Nanobody mutations at the surface of HspQ

The target was HspQ, a small bacterial heat shock protein. Its site combined strands bearing acidic and hydrophobic side chains with neighboring loops and helices.

Target sequence: MVSTMKTAKFAIGQVVRHRLFPFRGIIFDVDPQFANTDEWYEAIPADVRPRKDQPFYHLLAENAETEYIAYVSEQNLLEDQSGEPVRHPQIKEMFDKKPDGRYAPKRQSRH

Starting nanobody: QVQLQESGGGLVQAGGSLRLSCTTSGFTSNLRWLSWFRQAPGEEREFVGAIYRTVGLTYYADSVKGRFTISRDNAKNTFYLQMNSLKTEDTAVYYCAAAPGGLISVDPAEDYQYWGQGTQVTVSS

A model of the two together, with the target as the first chain:
Amino acid sequence: MVSTMKTAKFAIGQVVRHRLFPFRGIIFDVDPQFANTDEWYEAIPADVRPRKDQPFYHLLAENAETEYIAYVSEQNLLEDQSGEPVRHPQIKEMFDKKPDGRYAPKRQSRH
Amino acid sequence: QVQLQESGGGLVQAGGSLRLSCTTSGFTSNLRWLSWFRQAPGEEREFVGAIYRTVGLTYYADSVKGRFTISRDNAKNTFYLQMNSLKTEDTAVYYCAAAPGGLISVDPAEDYQYWGQGTQVTVSS
Repeated sequence: MVSTMKTAKFAIGQVVRHRLFPFRGIIFDVDPQFANTDEWYEAIPADVRPRKDQPFYHLLAENAETEYIAYVSEQNLLEDQSGEPVRHPQIKEMFDKKPDGRYAPKRQSRH
Repeated sequence: QVQLQESGGGLVQAGGSLRLSCTTSGFTSNLRWLSWFRQAPGEEREFVGAIYRTVGLTYYADSVKGRFTISRDNAKNTFYLQMNSLKTEDTAVYYCAAAPGGLISVDPAEDYQYWGQGTQVTVSS
């Protein structure tokens, strides 16, 4: 019997959007399960609090108004198929945009 | 046991440069944000800048942007604050701090769980 595996559905550089709220972003890191504090988790309203035992993604995120950092459970993300560029100002420093619409991480050059 | 230790503080003339180091140990995998804060006497702790530990995502306070640079050396478990073009108003105790990876904003001091002891930087005119 294969044990349950915590395989991430999305990858670094992938553009995703939130299932419920009008924001999207580029994934720059992935936790195999919830990795913030209990205080952060308990601040989420109980009726929308996601399960901890799934991947959580760190996003360079945007909505219609601004850019920010988001931390979102896998259950709340969908692939963003719009093809529109993400406008977050940190993207150009961290990623190269490829012709197919993907973003690839840049090589670290600084010490 | 999570520990952070600053070093590299001292006395420097205005216009000069100084590099602070923060040596880290005992980090769990969920501690992703490394930041510098500073505190002058009689003032609240002020955000200076942050780096996401595993990639080159950085943030800086407007008062230091273009003058200060954060970098890391993962092989040495150390991250740095390079301070150039120092001004007398940069005089403060500088602290390094660490937080889990789910921050929405990197600048509230209350979101950081672990702190170093601080190192004094004094910029003379």

Every structure and outcome described here was computed, not measured. Numbering is sequential along each chain rather than by an antibody scheme, and all mutations were in the binder.

In the starting design, our first baseline, CDR1 Arg32 formed salt bridges with target Asp29 and Asp31. CDR2 Tyr52 lay against target Phe28, Asp29 and His58, hydrogen bonding to the latter two, while CDR3 reached target Asn36, Thr37 and Trp40.

The first mutant changed tyrosine 52 to histidine, glycine 101 to alanine and isoleucine 104 to glycine. It scored far below the baseline. No reliable complex emerged, so the loss of tyrosine's hydrogen bonds was only a possible cause.

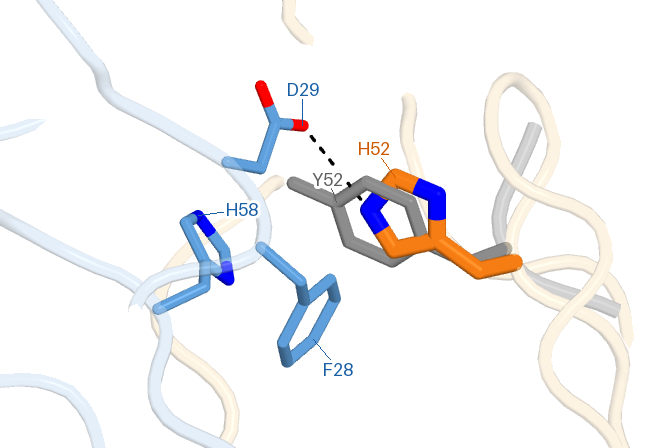
Tyrosine 52 (old side chain, gray) to histidine (new, orange), with target Phe28, Asp29 and His58 (blue). Throughout, dashed lines are the polar contacts of just the one model drawn; some don't hold up in repeat predictions, and the text doesn't count them.

Changing tyrosine 52 to phenylalanine, glycine 101 to arginine and aspartate 111 to asparagine was predicted to boost binding, giving a new baseline. Without the hydroxyl, Phe52 lost both hydrogen bonds but stayed against target Phe28 and Asp29. Arg101 only grazed target Asn36, and position 111 made no lasting contact. The binder shifted, bringing its Trp33 onto target Phe28, but these contacts did not clearly explain the gain.

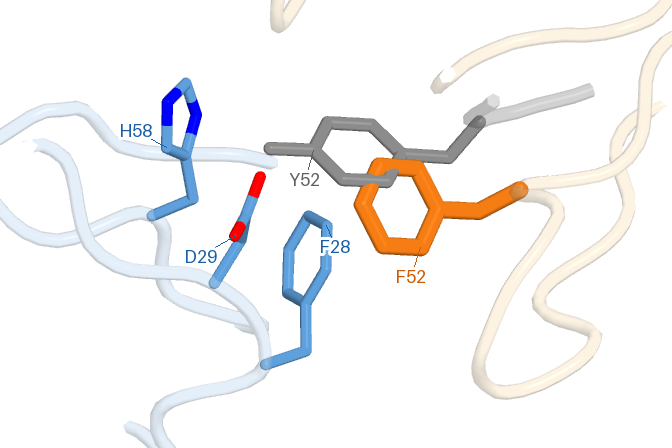
Tyrosine 52 to phenylalanine, with target Phe28, Asp29 and His58.

Next came proline 100 to asparagine, arginine 101 to alanine and asparagine 111 to phenylalanine, all in CDR3. This mutant came out ahead in the prediction and became the baseline. In another shifted pose, Asn100 hydrogen bonded to target Asn36, whereas proline had made no stable contact. Ala101 bonded to the same residue through its backbone and touched target Tyr71, while Phe111 stayed off the interface. An amide followed by a small side chain probably fitted this polar loop better.

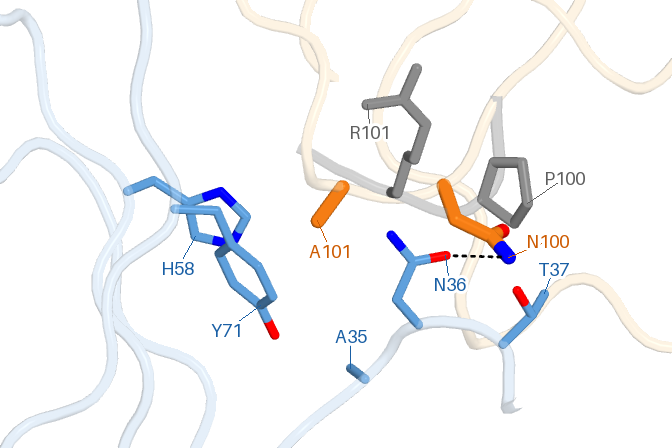
Arginine 101 to alanine and proline 100 to asparagine near target Asn36 and Tyr71, with the old binder overlaid on the new pose.

With arginine 32 to phenylalanine, tyrosine 59 to leucine and glycine 102 to alanine, the nanobody was expected to be a much weaker binder. It could not be placed reliably. Phenylalanine cannot replace arginine's salt bridge to target Asp31, which may have contributed.

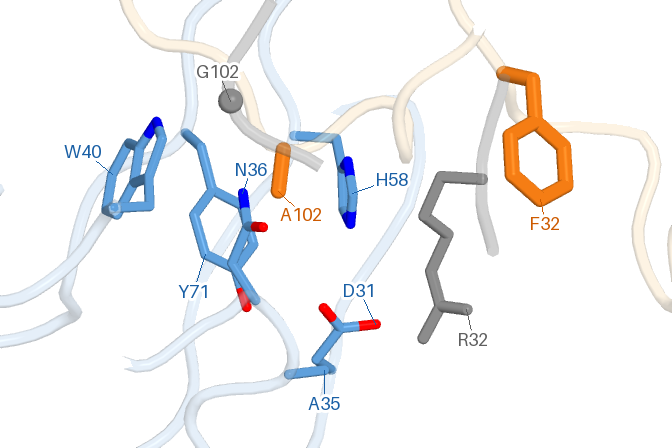
Glycine 102 to alanine and arginine 32 to phenylalanine, with target Asp31, Asn36 and Trp40.

Mutating asparagine 30 to proline, phenylalanine 52 to leucine and alanine 101 to leucine was predicted to diminish binding sharply. Without a dependable structure, the lost aromatic ring and crowding near target Asn36 and Tyr71 remained tentative explanations.

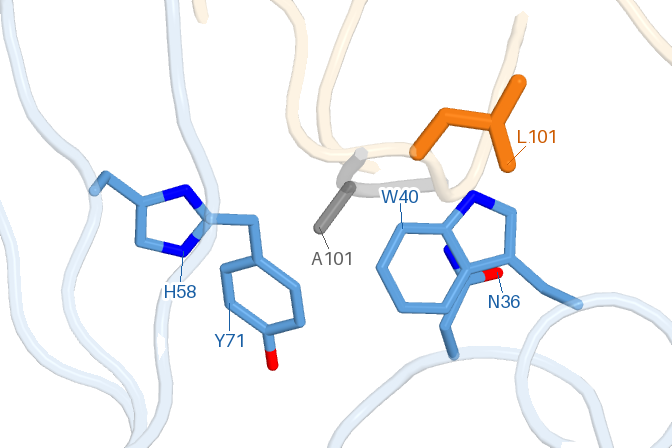
Alanine 101 to leucine, overlaid on the earlier pose near target Asn36, Trp40 and Tyr71.

The combination of threonine 54 to proline, glycine 56 to phenylalanine and leucine 103 to isoleucine scored far below the baseline. Its placement was uncertain. Proline could not keep threonine's hydrogen bond to target Asp29, and either CDR2 mutation might have distorted that loop.

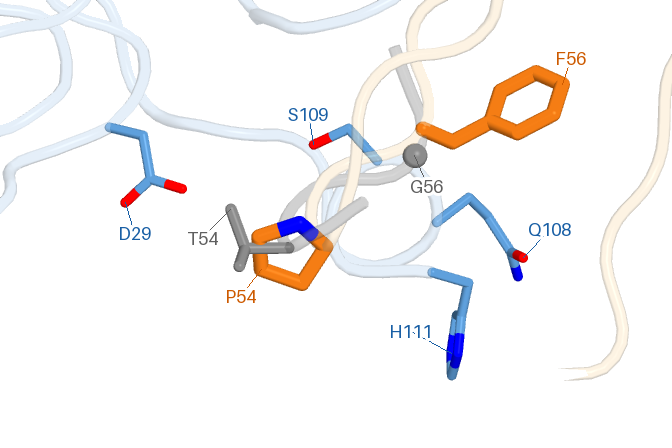
Glycine 56 to phenylalanine and threonine 54 to proline, with target Asp29 and His111.

Another mutant carried phenylalanine 52 to tyrosine, leucine 103 to serine and isoleucine 104 to glycine. It was expected to be a stronger binder and became the baseline. The restored hydroxyl again bonded to target Asp29 and His58. Where leucine had only brushed target Ile69, Ser103 hydrogen bonded to the backbone of target Tyr71. Gly104 kept a backbone bond to target Ile69 that required no side chain, and Arg32 regained its salt bridge with target Asp29. These added polar contacts plausibly shared the credit.

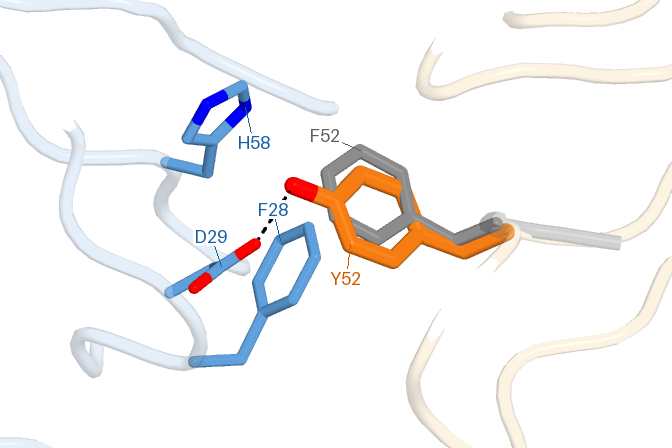
Phenylalanine 52 to tyrosine, with target Phe28, Asp29 and His58.

Changing threonine 54 to serine, asparagine 100 to proline and serine 103 to leucine left the design far behind in the prediction. Ser54 gained a hydrogen bond to target Asp29, but the two nonpolar replacements lost the bonds to the target backbone at Ala35 and Tyr71, apparently a poor trade.

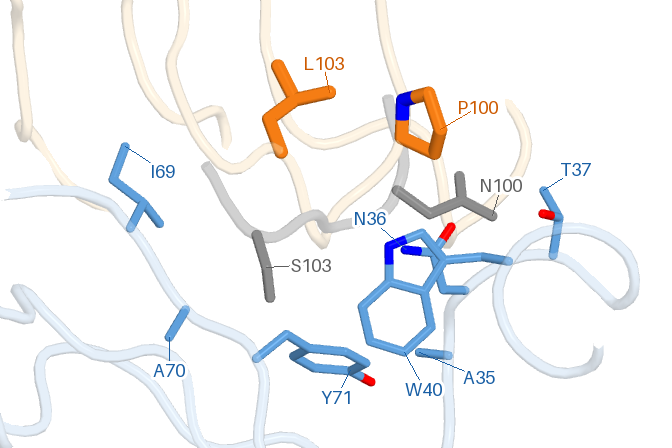
Asparagine 100 to proline and serine 103 to leucine, with target Ala35, Asn36 and Tyr71.

Together, alanine 101 to valine, serine 103 to proline and serine 105 to tyrosine scored far below the baseline. All three packed more extensively, Pro103 against target Trp40, Ala70 and Tyr71. However, the hydrogen bonds from binder positions 100 and 103 disappeared, suggesting that extra packing could not replace them.

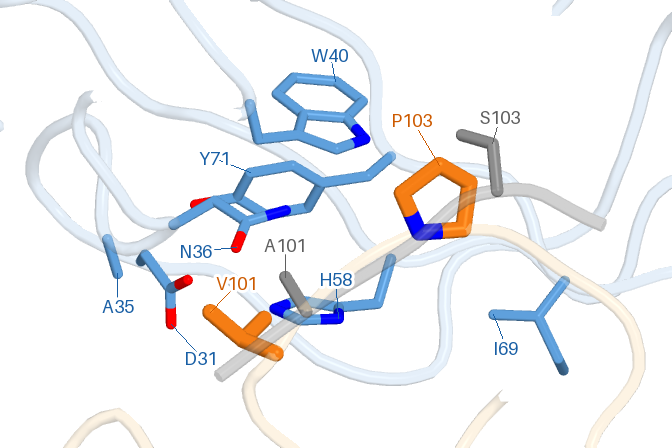
Alanine 101 to valine and serine 103 to proline, with target Asn36, Trp40 and Tyr71.

The mutations asparagine 100 to proline, alanine 101 to glycine and glycine 104 to leucine were predicted to diminish binding greatly. Gly101 kept its bond to target Asn36 but lacked alanine's methyl packing. CDR3 also lost its bonds to the target backbone at Ala35, Ile69 and Tyr71, probably loosening the loop.

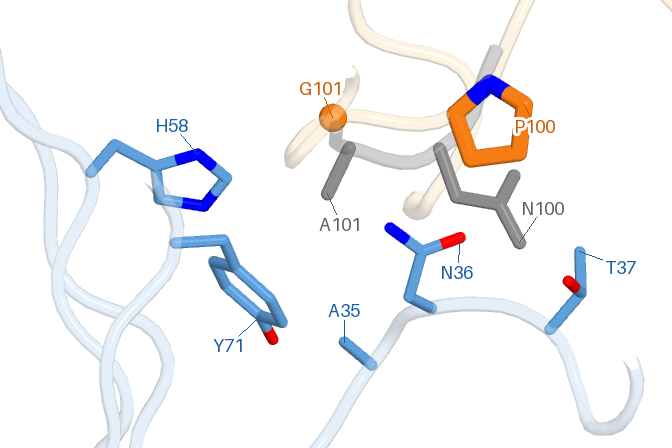
Asparagine 100 to proline and alanine 101 to glycine, with target Ala35, Asn36 and Tyr71.

A mutant with tyrosine 52 to aspartate, tyrosine 59 to isoleucine and glutamine 113 to serine came out far behind in the prediction. Ile59 still touched target Gln90, but the short Asp52 scarcely reached target Phe28, and Ser113 lost glutamine's hold on target Asn36 and Thr37. Binder Leu57 also left target Phe28 and Leu60, so reduced hydrophobic burial may have contributed.

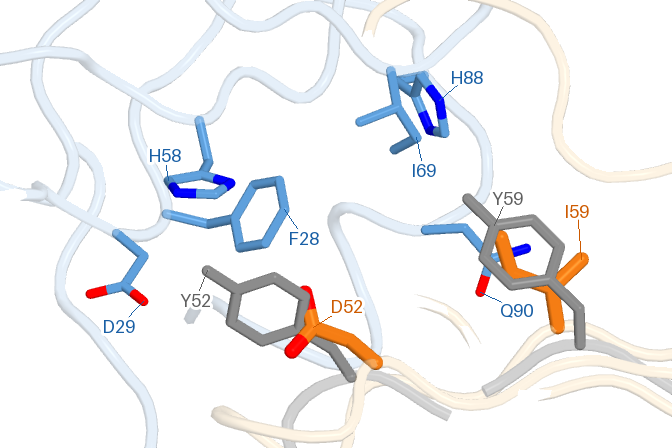
Tyrosine 52 to aspartate and tyrosine 59 to isoleucine, with target Phe28, Asp29 and Gln90.

After arginine 32 to lysine, tyrosine 52 to histidine and asparagine 100 to histidine, a much weaker binder was expected. Lys32 preserved both salt bridges, and His100 kept the bond to target Ala35. His52 made neither of tyrosine's hydrogen bonds, the most visible loss, though its effect was not isolated.

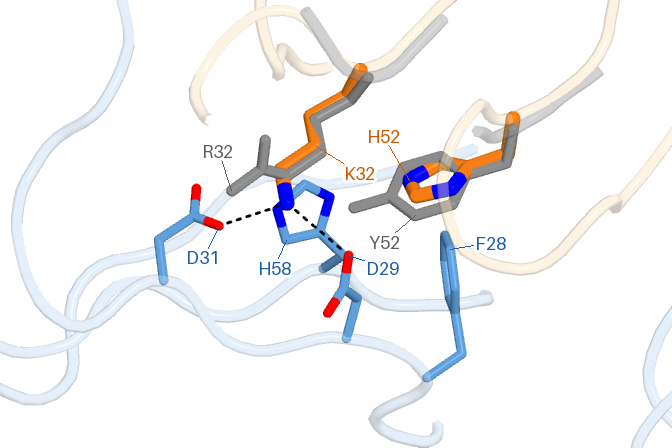
Tyrosine 52 to histidine and arginine 32 to lysine, with target Asp29, Asp31 and His58.

Combining tyrosine 52 to histidine with glycine 102 to isoleucine and tyrosine 114 to asparagine gave a mutant that scored below the baseline. Binder positions 102 and 114 had made only glancing contacts. His52 again lacked the bonds to target Asp29 and His58, perhaps because it could not reach as far as tyrosine.

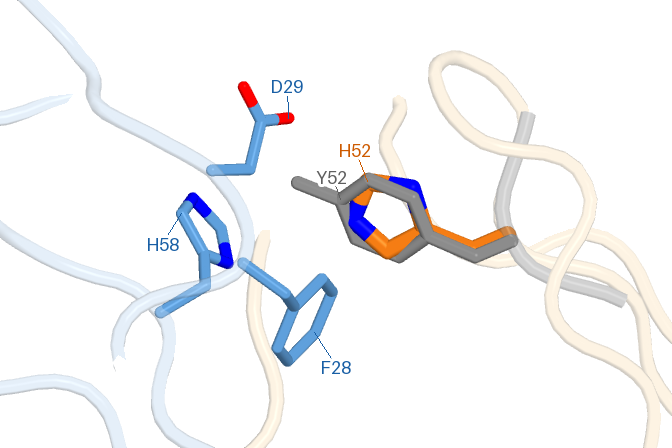
Tyrosine 52 to histidine, with target Phe28, Asp29 and His58.

Changing alanine 101 to tyrosine, glycine 102 to alanine and glycine 104 to glutamine was predicted to diminish binding severely. Gln104 retained the backbone bond to target Ile69, but Tyr101 lost the one to target Asn36, and Ser103 no longer bonded to target Tyr71. Added bulk probably kept CDR3 from settling closely.

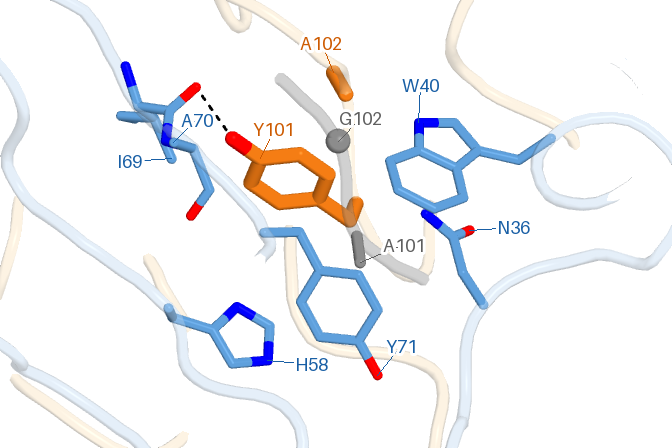
Alanine 101 to tyrosine and glycine 102 to alanine, with target Asn36, Trp40 and Tyr71.

The set of tyrosine 52 to glutamate, leucine 57 to lysine and serine 103 to lysine fell far behind in the prediction. No trustworthy arrangement was found. Leu57 had rested against target Phe28, Leu60, Gln90 and Met94, a mostly nonpolar patch unlikely to welcome a charge.

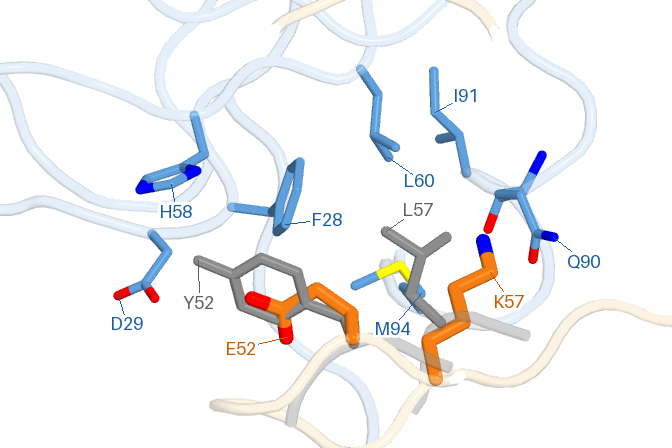
Tyrosine 52 to glutamate and leucine 57 to lysine, overlaid on the earlier pose near target Phe28, Asp29, Leu60 and Met94.

With arginine 32 to lysine, tyrosine 52 to aspartate and serine 105 to asparagine, the design scored below the baseline. Asp52 put a negative charge beside target Asp29, presumably repelling it. Lys32 bridged to that aspartate but not to target Asp31, and Asn105 remained peripheral.

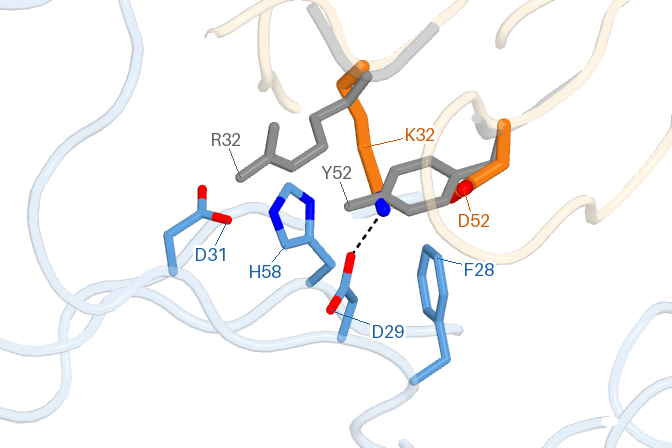
Arginine 32 to lysine and tyrosine 52 to aspartate, with target Asp29, Asp31 and His58.

The best design overall was the seventh mutant, which scored far above the start and had a confidently predicted interface. It carried Asn100, Ala101, Ser103, Gly104 and Phe111, with Tyr52 restored.

Final nanobody: QVQLQESGGGLVQAGGSLRLSCTTSGFTSNLRWLSWFRQAPGEEREFVGAIYRTVGLTYYADSVKGRFTISRDNAKNTFYLQMNSLKTEDTAVYYCAAANAGSGSVDPAEFYQYWGQGTQVTVSS

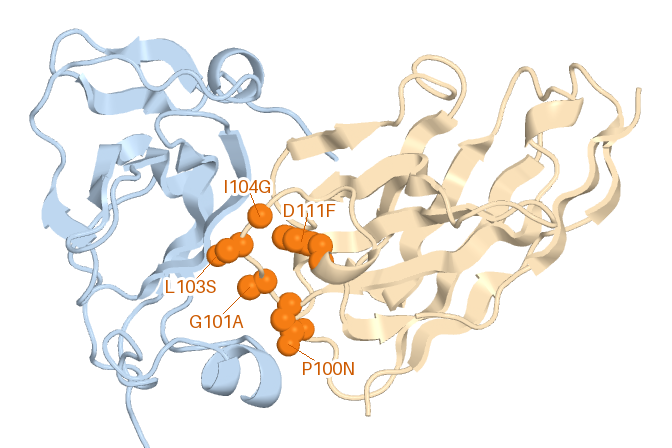
The final complex, with the target pale blue, the binder pale orange and side chains that differ from the start as orange spheres.

Overall, the predictions favored a positive side chain at binder position 32 facing target Asp29 and Asp31, and a hydrophobic Leu57 on the patch around target Phe28 and Met94. At position 52 they favored tyrosine, which both packed and hydrogen bonded, although phenylalanine was accommodated. In CDR3 they favored a compact stretch: an amide at 100, alanine at 101, glycine at 102, a small hydroxyl at 103 and a backbone bond from 104, together engaging target Ala35, Asn36, Ile69 and Tyr71. They disfavored mutants with histidine or an acid at 52, a charge at 57, or CDR3 bulk and prolines that cost hydrogen bonds. Because mutations always came in groups, each of these preferences remained an inference.